Interviewer: What surface does this nanobody cover on the probable ATP-dependent RNA helicase DDX59?

The human target sequence is: NVRQIILWVEDPAKKKKLFEILNDKKLFKPPVLVFVDCKLGADLLSEAVQKITGLKSISIHSEKSQIERKNILKGLLEGDYEVVVSTGVLGRGLDLISVRLVVNFDMPSSMDEYVHQIGRVGRLGQNGTAITFINNNSKRLFWDIAKRVKPTGSILPPQLLNSP

The starting nanobody is: QVQLQESGGGLVQPGSSLRLSCAASGFTFSWYKMHWVRQAPGKGPEWVSSIRGSGSDTNYATSVKGRFSISRDNPSKTLYLQMNSLRPEDSAVYYCARFGVDSGNHELSGFDYRGQGTQVTVSS

Predicted structure:
Amino acid sequence: NVRQIILWVEDPAKKKKLFEILNDKKLFKPPVLVFVDCKLGADLLSEAVQKITGLKSISIHSEKSQIERKNILKGLLEGDYEVVVSTGVLGRGLDLISVRLVVNFDMPSSMDEYVHQIGRVGRLGQNGTAITFINNNSKRLFWDIAKRVKPTGSILPPQLLNSP
Amino acid sequence: QVQLQESGGGLVQPGSSLRLSCAASGFTFSWYKMHWVRQAPGKGPEWVSSIRGSGSDTNYATSVKGRFSISRDNPSKTLYLQMNSLRPEDSAVYYCARFGVDSGNHELSGFDYRGQGTQVTVSS
């Protein structure tokens, strides 16, 4: 039920690629979860999404209170937010969320985290897409990523496949 | 290239109405939140209004709320500002604007793109 797309995106190009995804009517099915590697990055990226596109965007990370995080997740389900930018720290309420598009803006530091993040997509019989940005910063995970994604039939970036 | 061209300004009396237009090209107009910004002589720029790419979710500066109305027509790639009950303090060059996408920086500072502006002068 989850189409896993791996894109080779260097750090300076990640924001542009995200905005291309959000502008793609075939891919953009709000609400969208975007995962980043730090809380300052979550705040800045959610602000940029809102300022540039006007999409209803907000961040979730550990400096938000548990009540605040629960209210944001409730708002996500109710259509109050079109884009939520989160760090990899997932609260209890996030485990119950199902969306049609996840973007791993930053590749998580472990495959367990990767699996958990893409698991937000396609639950309850819905089809969904998980798009992950990768570059040499995640080189230690290339074998594991290829092993997991290759059987799904998705085309992997040549830069990943040709890495020594 | 991103191009924005404003029109519709003029010299009018207080209480009059004007409708400004902004023709956009060189980008996917419907994707971007659009803004009107104005600048009076000798003063800094002042944000006036914004509208989401879909045409929903409008916002206004308190100084113009209730008098100005922002709208857009996405098929024609045109942004509008309907200005009613004009006052002398509304006199300024009006610009349509959008933010750019910065590939290397998450910070947003000021508007990256704007047109040449259209002059609105309100005097008796």

Designer: It covers a mostly helical patch and neighboring loops, where hydrophobic and charged side chains mix. All structures and shifts in binding here are computed, not measured.

Interviewer: How does the mutant F99D+L108Y, in the binder's CDR3, fare?

Designer: The start has no reliable pose, so the old contacts are unknown. Predicted binding is weaker, with no dependable structure to explain why.

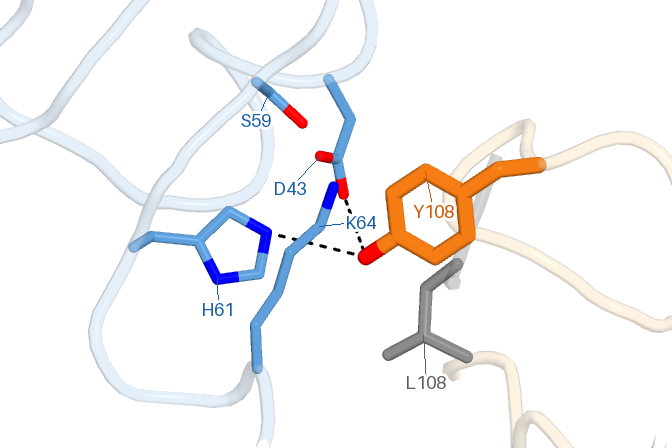
L108Y near target Asp43, Ser59, His61 and Lys64, with the old binder overlaid on the new pose, the old side chain gray, the new orange and target residues blue. Each close-up shows one of several predicted models, with close polar atoms joined by dashes; the text goes by what most predictions agree on, which may be fewer bonds.

Interviewer: What about W31Y+F99W+S103M?

Designer: These CDR1 and CDR3 residues also lack known contacts. Predicted binding is weaker than the start's, and the pose stays uncertain.

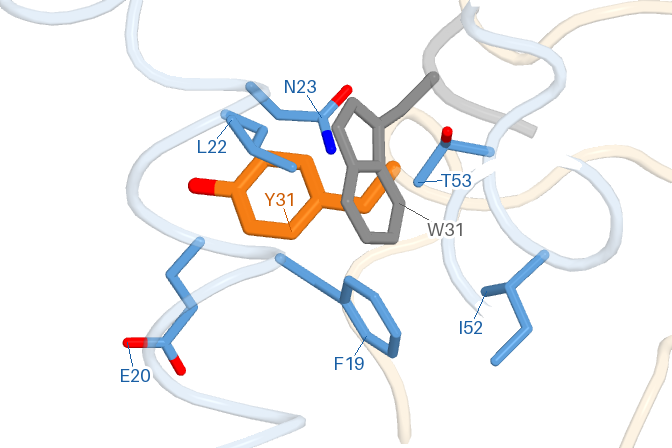
W31Y with target Phe19, Glu20, Asn23 and Ile52.

Interviewer: And D102Y+N105D+L108I?

Designer: Again, the old contacts are unknown. This mutant is predicted to be probably weaker, with no trustworthy pose to interpret, so the start stays.

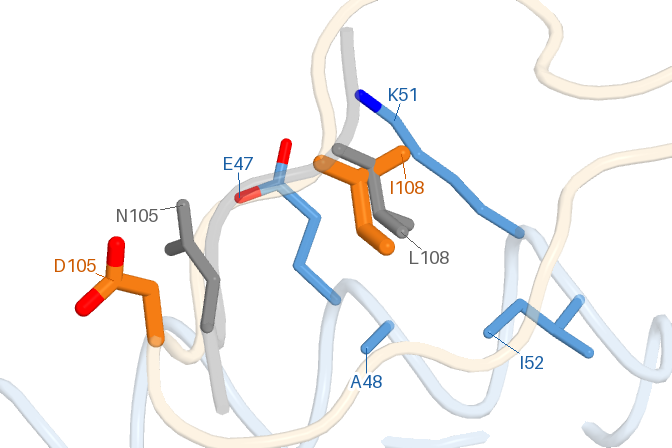
L108I and N105D with target Glu47, Ala48, Lys51 and Ile52.

Interviewer: What does K33A+F99Y+V101Y do?

Designer: It shortens a CDR1 lysine and puts two tyrosines in CDR3, at positions with no known partners. Predicted binding is stronger, making this the best design so far. A pose emerges: binder Ala33 hydrogen-bonds backbone to backbone with target Ile52, Tyr99 packs against and hydrogen-bonds to target Lys51, and Tyr101 lies against target Lys15, Phe19 and Ile52. Alanine may let the backbone approach while the rings cover nonpolar surface, but their contributions cannot be separated.

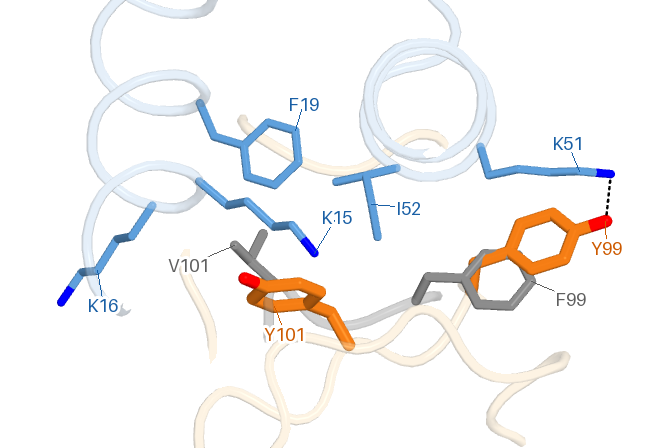
V101Y and F99Y with target Lys15, Phe19, Lys51 and Ile52.

Interviewer: From there, what about A33K+R52K?

Designer: Ala33 has that backbone bond, while CDR2's Arg52 hydrogen-bonds to the target's Gly54 backbone, touches its Leu55 and forms a salt bridge with its Glu82. Predicted binding is far weaker, and the pose becomes uncertain. Lys33 may crowd the interface, or Lys52 may replace arginine poorly.

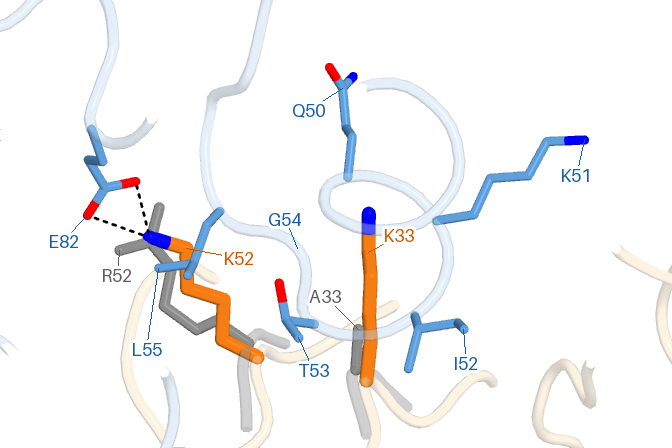
R52K and A33K with target Ile52, Gly54, Leu55 and Glu82.

Interviewer: And A33K+Y99F?

Designer: Ala33 bonds to target Ile52, and Tyr99 to target Lys51. This mutant is also predicted to bind far more weakly, without a reliable pose. Phenylalanine lacks tyrosine's hydrogen-bonding hydroxyl, though the lysine could explain the loss.

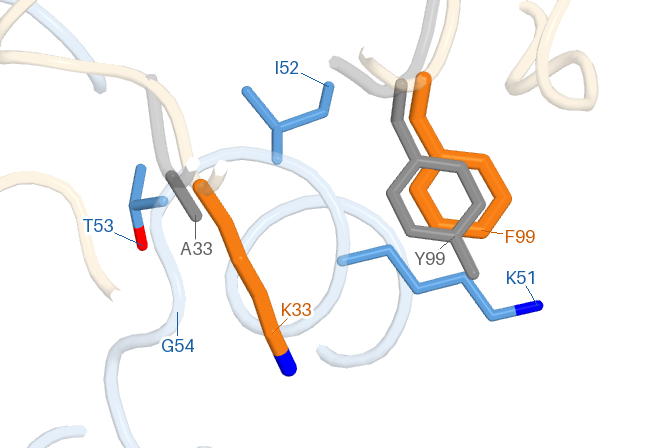
A33K and Y99F with target Lys51, Ile52, Thr53 and Gly54.

Interviewer: How about A33K+H35E+Y101V?

Designer: Ala33 and Tyr101 both meet target Ile52, the tyrosine also covering target Lys15 and Phe19, while binder His35 has no consistent partner. Far weaker binding is predicted, and no pose is dependable. All three mutants restoring Lys33 lose the pose, suggesting a long, positive side chain fits badly near target Lys51, but none isolates it.

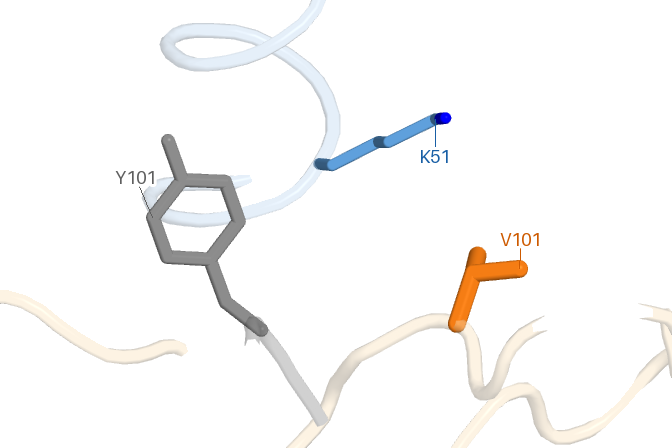
Y101V with target Lys51, the old binder overlaid on the new pose.

Interviewer: What happens with H106Y?

Designer: CDR3's His106 only grazes target Lys15. With tyrosine, predicted binding is far stronger, and the change is kept. The ring nestles among target Val36, Cys38, Gly41, Leu44, Leu45, Phe105 and Asp106, hydrogen-bonding to that aspartate. It probably fills a largely hydrophobic pocket while satisfying its polar edge. Elsewhere, binder His35 and Gly104 gain hydrogen bonds to target Lys51 and Lys15 respectively, and Arg52 trades its bond to target Gly54 for packing.

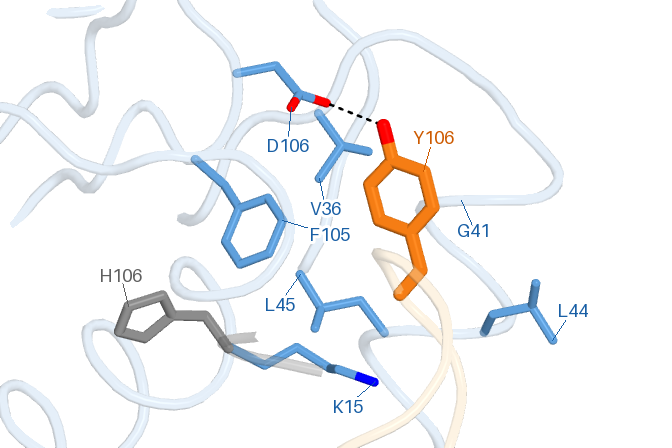
H106Y with target Val36, Leu44, Leu45, Phe105 and Asp106, the old binder overlaid on the new pose.

Interviewer: And W31S+A33V?

Designer: Trp31 rests against target Glu20 and Asn23, and Ala33 now touches target Thr53 besides bonding to Ile52. Predicted binding is about the same, so neither change is kept. Ser31 retains target Asn23, and Val33 keeps the backbone bond and adds packing on target Lys51 and Ile52, while binder His35 loses its hydrogen bond. The tryptophan seems dispensable and valine tolerated, unless their effects cancel.

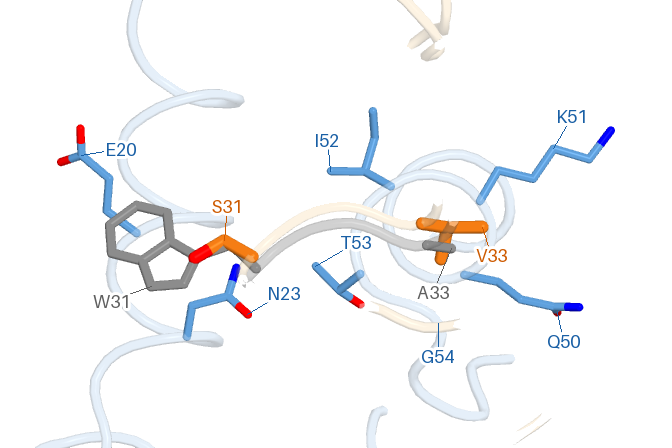
A33V and W31S with target Glu20, Asn23, Lys51, Ile52 and Thr53.

Interviewer: What about W31T+N105I?

Designer: Trp31 touches target Glu20 and Asn23, and CDR3's Asn105 touches target Asp11. Predicted binding is essentially unchanged, and the best design so far stands. Thr31 keeps target Asn23, Ile105 keeps target Asp11, and binder Tyr32 gains contact with target Phe19. A hydrophobic side chain apparently offers little beside that aspartate.

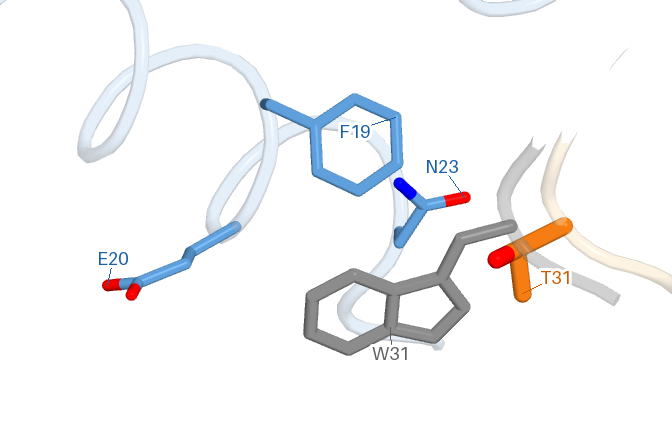
W31T with target Phe19, Glu20 and Asn23.

Interviewer: How does Y106N+L108M fare?

Designer: Tyr106 occupies the pocket, and Leu108 lies against target Glu47, Ala48, Lys51 and Ile52. The prediction is far weaker binding. Asn106 merely brushes target Leu44, whereas Met108 still meets target Ala48, Lys51 and Ile52. Binder Glu107 also comes near target Glu47, a like charge. Emptying the pocket is the likeliest cause, though methionine may contribute.

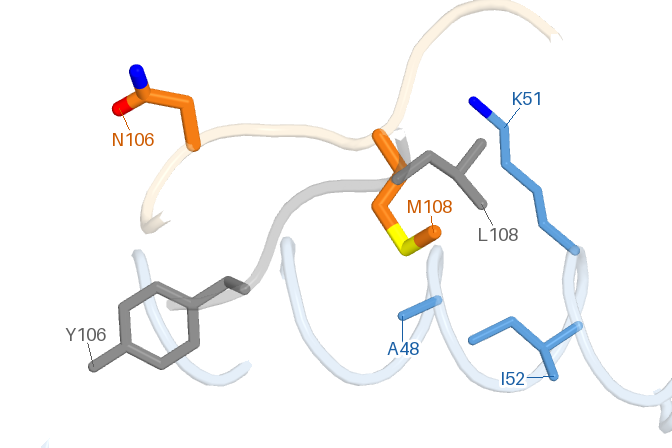
Y106N and L108M with target Ala48, Lys51 and Ile52, the old binder overlaid on the new pose.

Interviewer: And W31D+N105R?

Designer: Beforehand, Trp31 meets target Glu20 and Asn23, and Asn105 meets target Asp11. Predicted binding is stronger, and both changes carry forward. Asp31 keeps target Asn23, while Arg105 forms salt bridges with target Asp11, Asp37 and Asp106. Pairing with this acidic cluster probably outweighs repulsion from target Lys14, although Asp31 may share the credit.

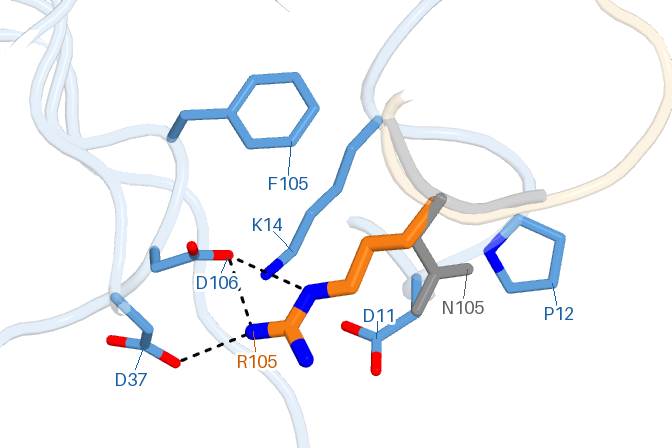
N105R with target Asp11, Lys14, Asp37 and Asp106.

Interviewer: What does D31L+R105Y do?

Designer: Asp31 touches target Asn23, and Arg105 holds those salt bridges. Replacing them gives weaker predicted binding. Leu31 reaches target Phe19, Glu20 and Asn23, and Tyr105 hydrogen-bonds to target Lys14 and Asp106, but the bridges disappear, as does binder His35's hydrogen bond. Neutral contacts seemingly cannot make up for the charge pairing.

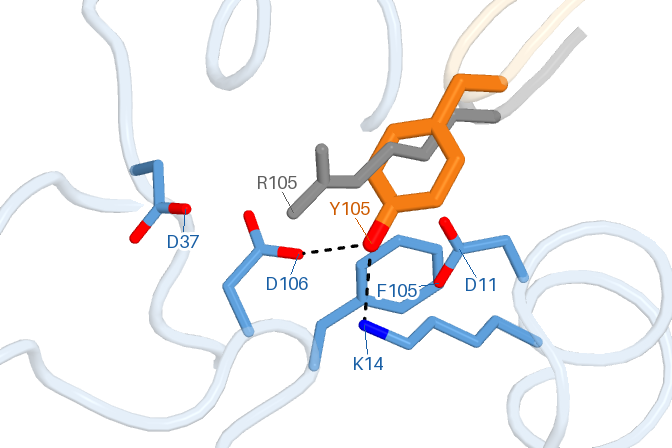
R105Y with target Asp11, Lys14, Asp37, Phe105 and Asp106.

Interviewer: What about A33N?

Designer: Ala33 makes its backbone bond to target Ile52. With asparagine, predicted binding is weaker, so alanine stays. Asn33 keeps that bond, adds one to the target's Lys51 backbone and touches its Thr53 and Gly54. However, binder Tyr101 loses its backbone bond to target Lys15, and Tyr106 loses contact with target Leu45. Accommodating a polar amide here may shift CDR3.

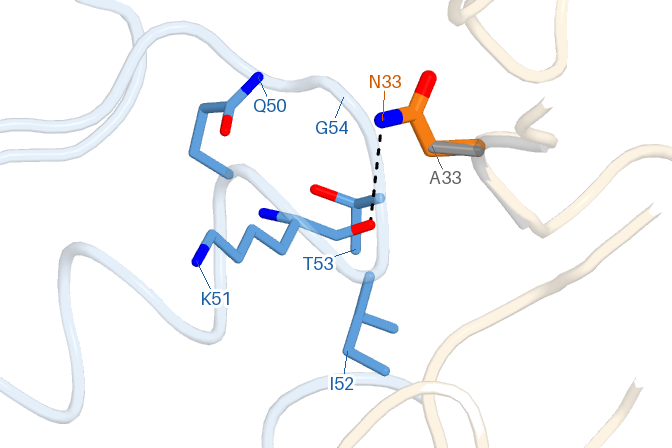
A33N with target Lys51, Ile52, Thr53 and Gly54.

Interviewer: Which design is best overall?

Designer: It carries W31D+K33A+F99Y+V101Y+N105R+H106Y, with a confidently modelled interface and far stronger predicted binding than the start.

Its sequence is: QVQLQESGGGLVQPGSSLRLSCAASGFTFSDYAMHWVRQAPGKGPEWVSSIRGSGSDTNYATSVKGRFSISRDNPSKTLYLQMNSLRPEDSAVYYCARYGYDSGRYELSGFDYRGQGTQVTVSS

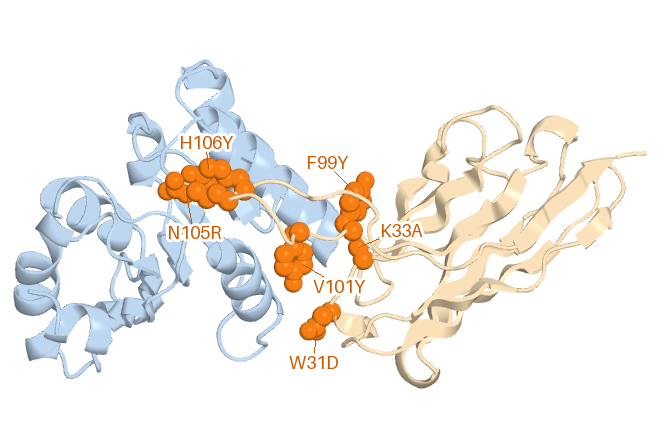
The whole final complex, with the target pale blue, the binder pale orange and side chains differing from the start as orange spheres.

Interviewer: What does this target want from a binder?

Designer: The predictions favor an interface led by CDR3. The clearest preference is binder Tyr106 in the hydrophobic pocket, with its hydroxyl near target Asp106. Combined changes support a positive Arg105 facing the aspartates, and Tyr99 and Tyr101 around target Lys51, Ile52 and Phe19. Binder Leu108 adds nonpolar packing and Arg52 a salt bridge.

In CDR1, the predictions favor a small, nonpolar residue at 33, while 31 appears permissive. They disfavor lysine or asparagine at 33, a short polar side chain at 106, and giving up the positive charge at 105, even for extra hydrogen bonds.